The binder covers a stretch of helices and flanking loops on subunit McrC of a 5-methylcytosine-specific restriction enzyme from Coriobacteriaceae, a surface that mixes hydrophobic side chains with charged ones.

Target sequence, possibly a single domain: MTSFLNEGARKTIISFHADKSELHRLYEKFILEYYRKHWSWLHPAAREIDRGTGDSAPDFLPRMLTDVTLTNGSKCLIIDAKCYGTILGTHYDKEILSPANLNQIFSYVMHAANAFDGEVSGMLLYAKVEDAELESESWLELGHTYHVRTLDLNQDFAGIAAQLDAIAGLVG

Starting design, a 64-residue minibinder: MEEDEYSFEIEIDADEFVRETGNREIIRQKKRKVVKVGPNFVIVVENTGDKVRIVFYFPDSRRR

Predicted structure:
Amino acid sequence: MTSFLNEGARKTIISFHADKSELHRLYEKFILEYYRKHWSWLHPAAREIDRGTGDSAPDFLPRMLTDVTLTNGSKCLIIDAKCYGTILGTHYDKEILSPANLNQIFSYVMHAANAFDGEVSGMLLYAKVEDAELESESWLELGHTYHVRTLDLNQDFAGIAAQLDAIAGLVG
Amino acid sequence: MEEDEYSFEIEIDADEFVRETGNREIIRQKKRKVVKVGPNFVIVVENTGDKVRIVFYFPDSRRR
Repeated sequence: MTSFLNEGARKTIISFHADKSELHRLYEKFILEYYRKHWSWLHPAAREIDRGTGDSAPDFLPRMLTDVTLTNGSKCLIIDAKCYGTILGTHYDKEILSPANLNQIFSYVMHAANAFDGEVSGMLLYAKVEDAELESESWLELGHTYHVRTLDLNQDFAGIAAQLDAIAGLVG
Repeated sequence: MEEDEYSFEIEIDADEFVRETGNREIIRQKKRKVVKVGPNFVIVVENTGDKVRIVFYFPDSRRR
């Protein structure tokens, strides 16, 4: 990894280092802000899901916050953006489909369904920078559609945007 | 927020950036950070004062 100093009026140290947590957050931010700019009528937001406990919730219950929620008022898609080791140029597809990730999106969809009078769907959206063995899948579980997809980042912006637009098209 | 064929750019409050990413280092150091995601996706994060500028570059788009 190399660093380059920027021009003489600004002495900036450029670093290619990021920990996995920071990279994950930046990937989430890209997706959210893309939708905010290009699909604003789907009300893109990181939204808190009501656990359905009302005033009875003890303080130790964690808040449920989505990465990206898209809705047109009758359909709602919850996107959980994942960028584990594969985004750093590895082919470790086994981590993509962990039970924890599948249980998390299931929990988010089922809780959101209690507060939304329309169709709720969930998606695990994995960043892909090299060839991966993960194929797109969808299934129905307890009345809700779930998706596993990759966002192929090894292409130009138009291609990345087309993938994101196809996902938004599931909602509206 | 700005966009062309090779980049997509946003600017957010520094407090919002810290809240959303947990990254306090960019605020304290007032530095520019480059994160290479893959061969043609690069993220540049820059503290510009009370704002943080985030640029998503797609350098290989010029060859397409």

All structures and binding effects described here are computed, not measured. Swaps always refer to the binder, and each variant is compared with the working design, the best one up to that point.

## Variant 1: I27V

Ile27, in the binder's second helix, has no lasting contact with the target. Shortening it to valine leaves predicted binding about the same. Valine makes no lasting contact either, and the swap is dropped.

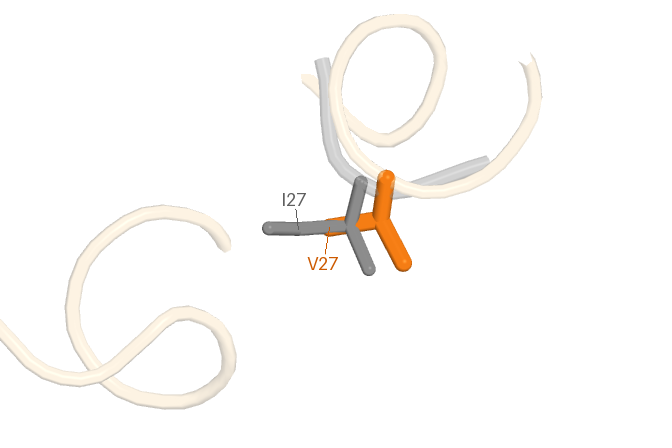
I27V, with no target residue near enough to draw; close-ups show old side chains gray, new ones orange and target residues blue. Throughout, dashed lines are the polar contacts of just the one model drawn; a bond that most other predictions lack is treated as absent in the text.

## Variant 2: E2Q, N23D, R32K, F56Q

Among the binder's loop residues, Glu2 is free, Asn23 hydrogen-bonds to target Glu22, and Arg32 rests on target Thr12. Phe56, in the fourth strand, lies against target Phe30. The variant is predicted to bind far worse, with no reliable placement. Lost aromatic packing or an aspartate facing a glutamate could each contribute.

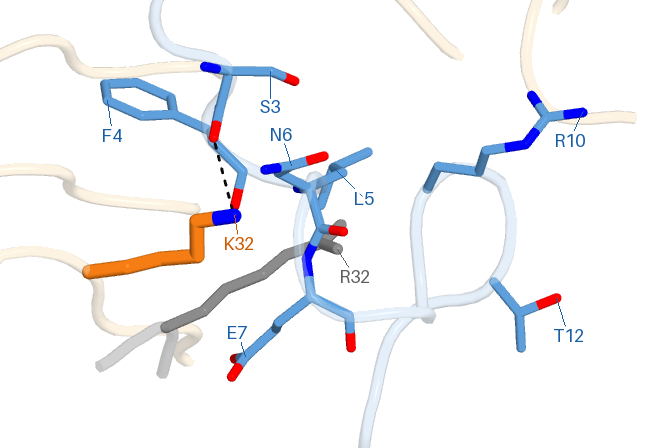
R32K, with target residues including Arg10 and Thr12.

## Variant 3: F8D, N23Y, G38V, F58N

Phe8, in the first strand, contacts target Phe30, Glu33, Tyr34 and Lys37, while loop residue Phe58 meets target Phe30, Phe157 and Ile160. Asn23 bonds to target Glu22, and Gly38, in the second strand, grazes target Val129. The calculation disfavors the set and finds no convincing complex. Polar side chains probably cover the hydrophobic patch poorly, though no swap is isolated.

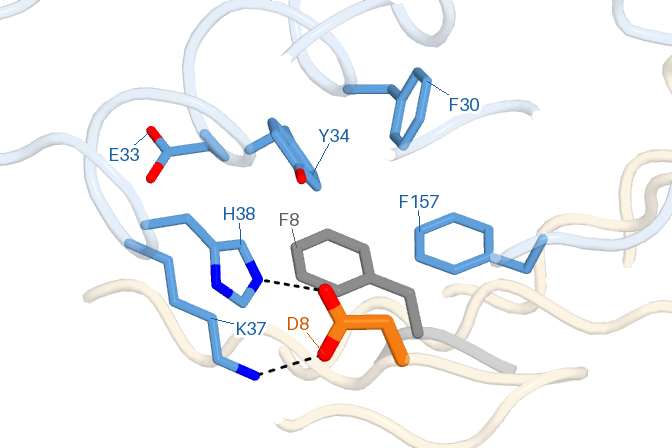
F8D, with target Phe30, Glu33, Tyr34 and Lys37.

## Variant 4: V35F, G38V, F56L, F58R

Val35, in the second strand, touches target Ala18, Gly38 skims target Val129, and Phe56 and Phe58 share target Phe30. This combination is strongly disfavored by the calculation. Its position on the target is uncertain, but removing both rings from Phe30 and putting a charge there is a plausible cause.

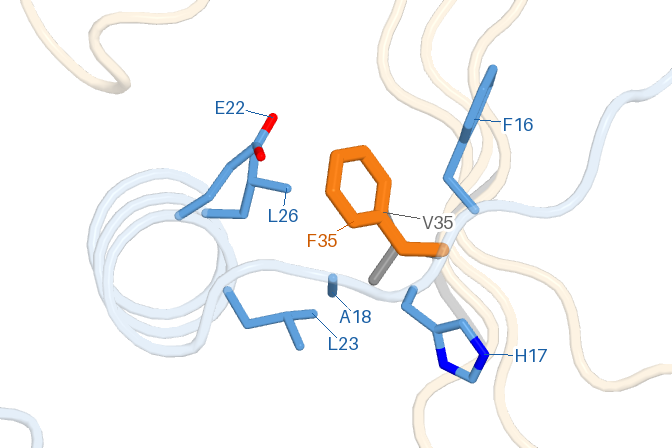
V35F, with target Phe16, Ala18 and Leu26.

## Variant 5: F8K, F17E, F41V, E46H

Phe8 lies by target Phe30 and Tyr34, and Phe17, in the first helix, brushes target Leu26. In the third strand, Phe41 contacts target Phe30 and Leu153, while Glu46 is free. Predicted binding is far worse, and no dependable arrangement emerges. Removing so much aromatic bulk may harm both the interface and the binder's fold.

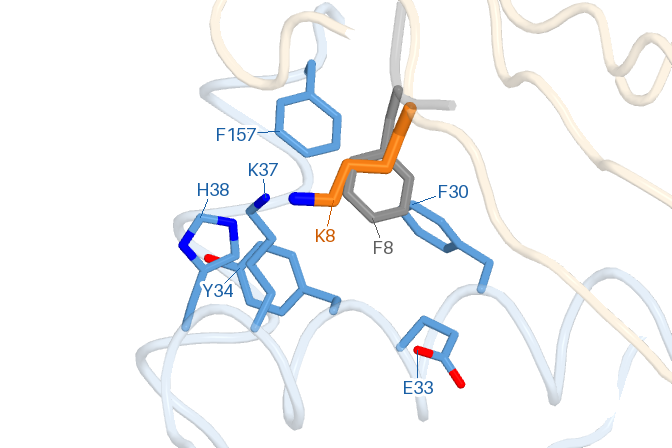
F8K, with target Phe30, Glu33, Tyr34 and Lys37.

## Variant 6: N23S

Asn23 hydrogen-bonds to target Glu22. With serine, the calculation shows no clear preference. The hydroxyl keeps that bond, suggesting that either small polar side chain serves. Elsewhere, binder Thr21 gains a backbone hydrogen bond to target Arg25, while binder Glu16 loses its salt bridge to target Lys29. Asn23 stays.

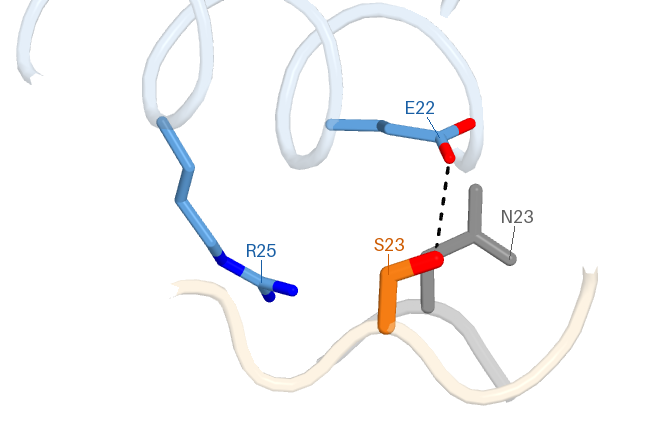
N23S, with target Glu22 and Arg25.

## Variant 7: F17S, F56L

Phe17 only grazes target Leu26, whereas Phe56 presses on target Phe30. The pair is predicted to bind far worse and yields no trustworthy complex. Leucine may be a poor substitute for the ring, or serine may undermine the binder's core; the two cannot be separated.

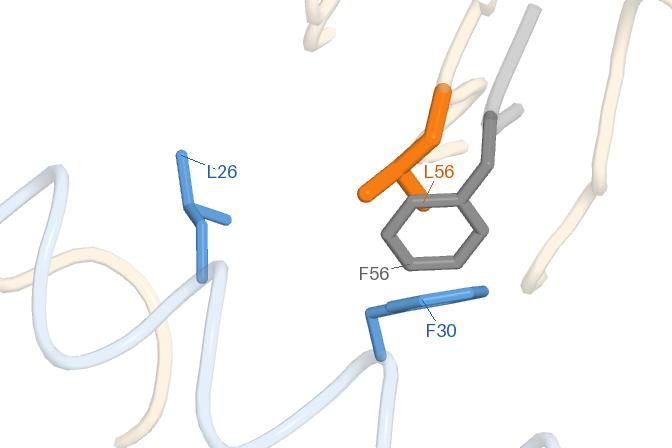
F56L, with target Leu26 and Phe30.

## Variant 8: G38T

Gly38, lacking a side chain, scarcely reaches target Val129. Threonine is favored by the calculation. It nestles against target Val129, Leu153 and Asn154, and binder Phe56 gains contact with target Lys29. A compact, branched residue suits a strand and probably fills space that glycine left empty. G38T enters the working design.

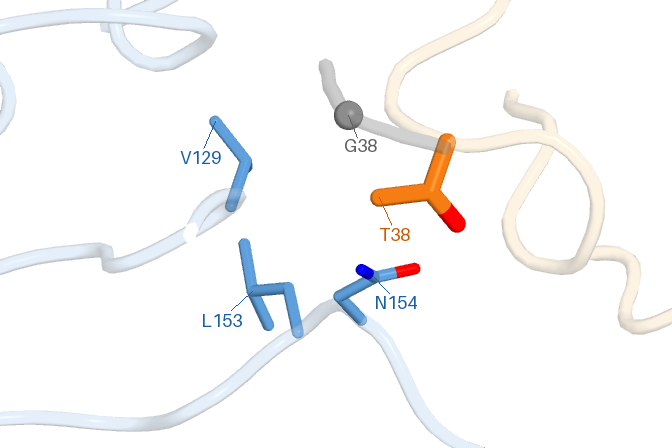
G38T, with target Val129, Leu153 and Asn154.

## Variant 9: Y57R

Tyr57, in the fourth strand, makes no sustained target contact. The arginine variant is predicted to bind better and is kept. Arg57 has no sustained contact either, but the binder shifts and Thr38 hydrogen-bonds to the backbone of target Leu153. The benefit seems indirect, and the contacts do not establish its cause.

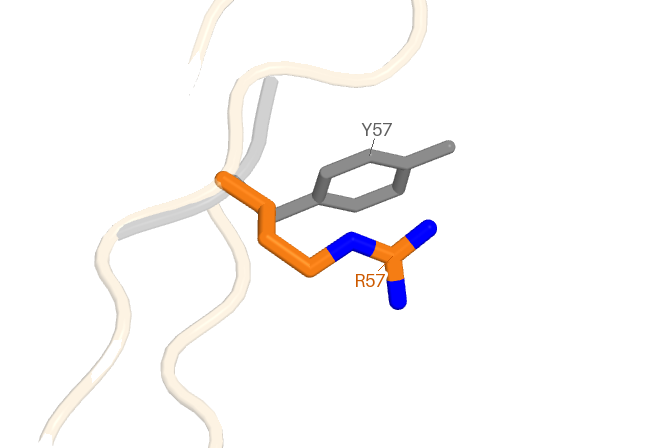
Y57R, with no target residue in drawing range.

## Variant 10: I10V, N47P

Ile10, in the first strand, lies against target Lys29 and Glu33; Asn47, in the third, has no regular target partner. The calculation favors the pair, and both are carried forward. Valine keeps the same partners, and proline gains none. As the binder moves, Phe56 reaches target Glu33 and Thr38 loses its hydrogen bond. The fit may be closer, but neither swap can be credited alone.

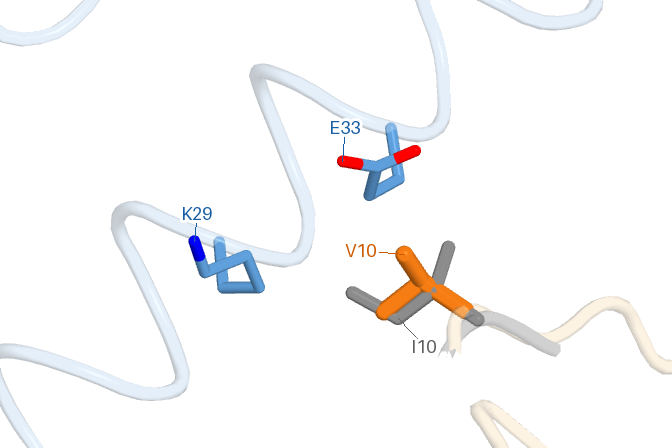
I10V, with target Lys29 and Glu33 and the old binder overlaid on the new pose.

## Variant 11: Y6I, K33N, R57L, S61L

In the working design, loop residue Tyr6 hydrogen-bonds to target His38 and leans on target Phe157. Lys33, in the second strand, forms a salt bridge with target Glu22 and bonds to the backbone of target His17. Arg57 brushes target Leu5 and Arg10, and loop residue Ser61 brushes target Asp156.

The variant is predicted to bind far worse. Ile6 and Leu61 lack stable contacts, Asn33 only skims the surface, and binder Glu20 loses its salt bridge to target Lys29. Leu57 finds target Phe4, but that apparently cannot offset the lost polar interactions.

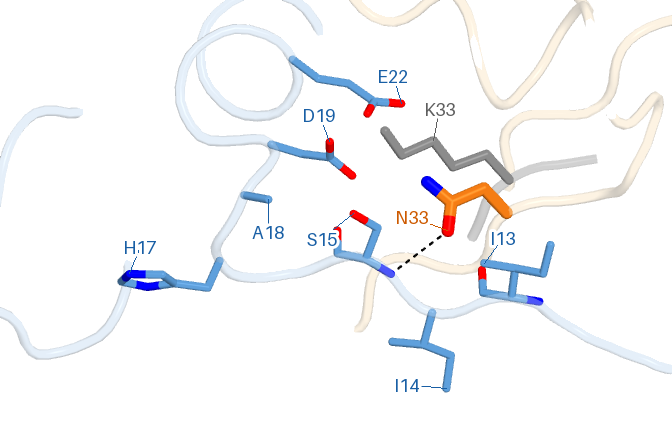
K33N, with target Ile13, His17 and Glu22.

## Variant 12: R32D

Arg32 now just grazes target Leu5. Reversing its charge makes little predicted difference and is not retained. Aspartate has no lasting contact, and the shifted binder loses Val35's contact with target Ala18. Charge seems unimportant at this peripheral position.

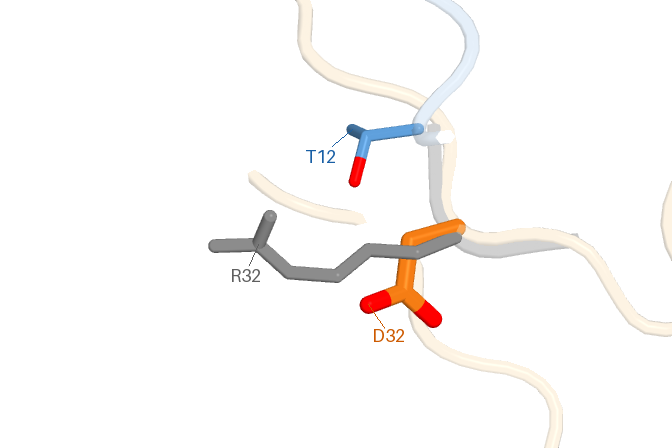
R32D, with target Thr12 and the old binder overlaid on the new pose.

## Variant 13: T38H

Thr38 sits against target Val129, Leu153 and Asn154. Histidine is disfavored by the calculation. It keeps Val129 and hydrogen-bonds to Asn154 but gives up Leu153, and the displaced binder loses Phe56's contact with target Glu33. The ring probably fits less well than threonine, despite its new bond.

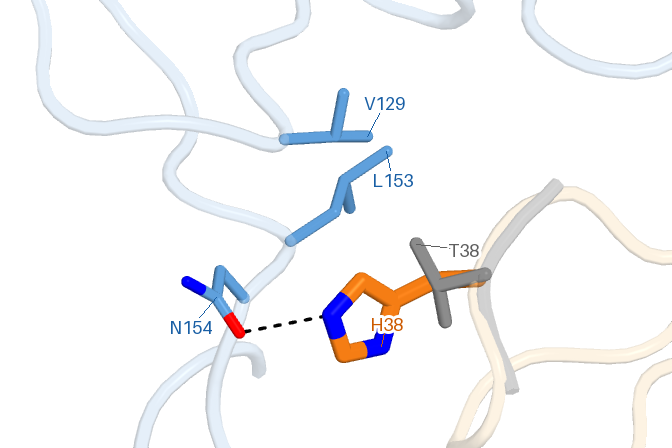
T38H, with target Val129, Leu153 and Asn154.

## Variant 14: Y6L, I12T, I43V, R63S

Tyr6 engages target His38 and Phe157, and Arg63 is a free loop residue. On the strands, Ile12 brushes target Lys29 and Ile43 contacts target Leu26. Predicted binding becomes far worse. Thr12 and Val43 keep their partners and Ser63 stays free, but Leu6 loses contact, and binder Glu20 and Thr21 leave target Arg25. Tyrosine's loss is a recurring suspect, though not isolated.

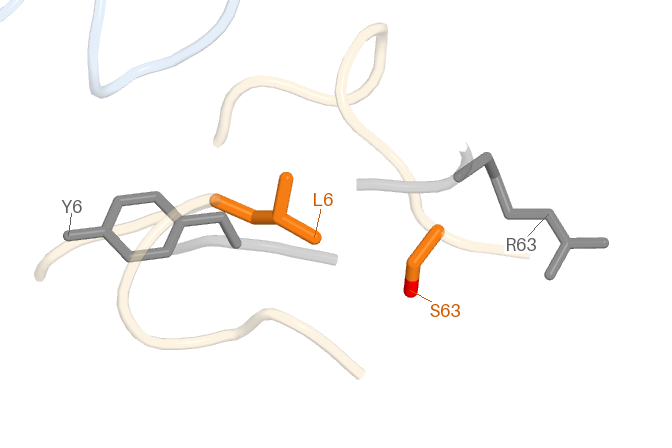
Y6L and R63S, with the old binder overlaid on the new pose and no target residue near enough to draw.

## Variant 15: D4V

Asp4, in the binder's opening loop, has no persistent target partner. The calculation is essentially indifferent to valine. The binder shifts, but Val4 finds no surface to cover, and the working design is unchanged.

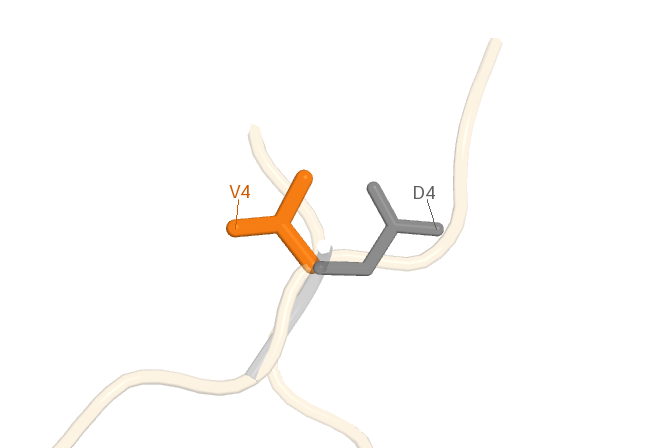
D4V, with the old binder overlaid on the new pose and no target residue in range.

## Variant 16: F8V

Phe8 spans target Phe30, Glu33, Tyr34 and Lys37. With valine, predicted binding stays about level. Of those partners only Glu33 remains, but the binder resettles, with Tyr6 against target His38 and Ser7 making a backbone hydrogen bond to target Lys37. These gains may compensate, so the ring appears replaceable. Phe8 is retained.

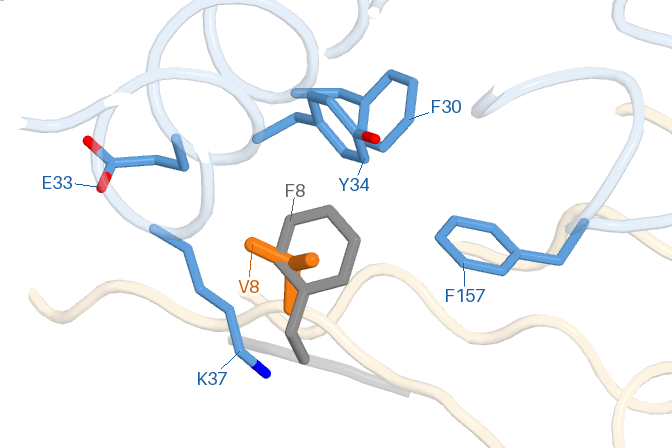
F8V, with target Phe30, Glu33, Tyr34 and Lys37.

## Variant 17: E5I, N40H, V42A, S61Y

Loop residues Asn40 and Ser61 lightly touch target Gln155 and Asp156, respectively. Glu5, in the opening loop, and Val42, in the third strand, have no regular target contacts. The variant is predicted to bind better and becomes the working design.

His40 lies along target Asn154, Gln155 and Asp156, and Tyr61 covers target Phe157, while Ile5 and Ala42 remain free. Thr38 regains its bond to target Leu153, although Phe58 leaves target Ile160. The new rings plausibly help by covering more surface, but the credit belongs to the set.

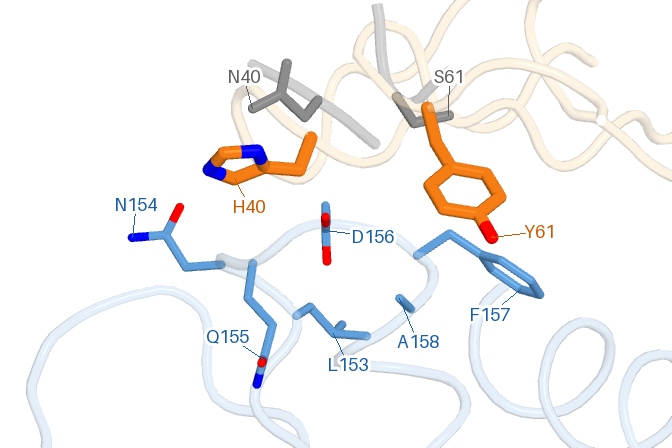
N40H and S61Y, with target Asn154, Gln155, Asp156 and Phe157.

## Variant 18: H40N, I43S, D60K, Y61W

His40 follows the target loop around Gln155, Ile43 rests on target Leu26, loop residue Asp60 grazes target Asp156, and Tyr61 meets target Phe157. The calculation strongly disfavors this variant and cannot place it reliably. Serine may leave Leu26 poorly covered, or tryptophan may crowd its site.

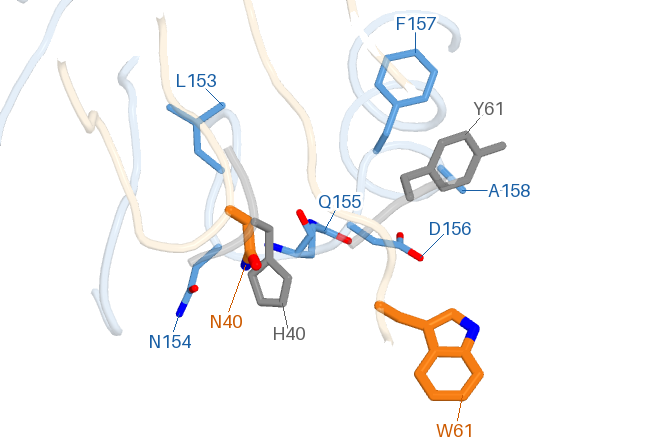
H40N and Y61W, with target Asn154 to Phe157 and the variant overlaid on the earlier design's pose.

## What the target wants

Variant 17 is the best overall, carrying E5I, I10V, G38T, N40H, V42A, N47P, Y57R and S61Y. It is predicted to bind far better than the starting design, with a confidently modelled interface.

Final design: MEEDIYSFEVEIDADEFVRETGNREIIRQKKRKVVKVTPHFAIVVEPTGDKVRIVFRFPDYRRR

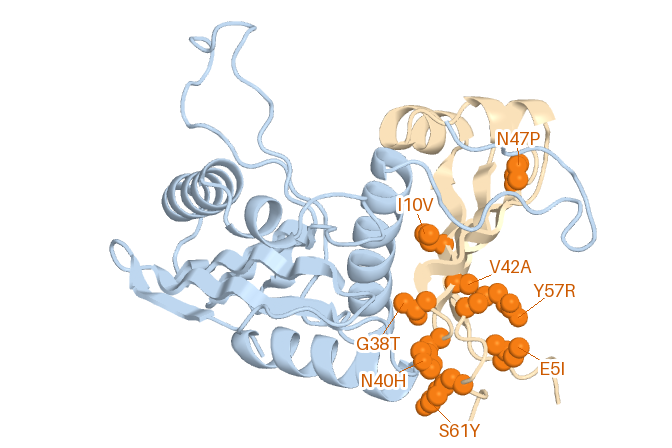
The final complex, target pale blue and binder pale orange, with side chains changed from the start as orange spheres.

The predictions favor a hydrophobic center, with binder Phe41, Phe56 and Phe58 around target Phe30, and binder Ile43, Val45 and Ile54 over target Leu26. Position 8 borders this patch and tolerates valine as well as phenylalanine. At position 38, compact threonine is preferred to glycine or histidine.

At the edges, the favored design sets Tyr6 and Tyr61 on target Phe157 and His40 along the neighboring target loop. Binder Glu20 and Lys33 complement the charges of target Lys29 and Glu22, and position 23 accepts asparagine or serine.

The predictions argue against stripping the central aromatic residues or replacing Tyr6 with an aliphatic side chain, although these warnings rest on combined swaps. They also show that an added hydrogen bond need not make up for poorer packing.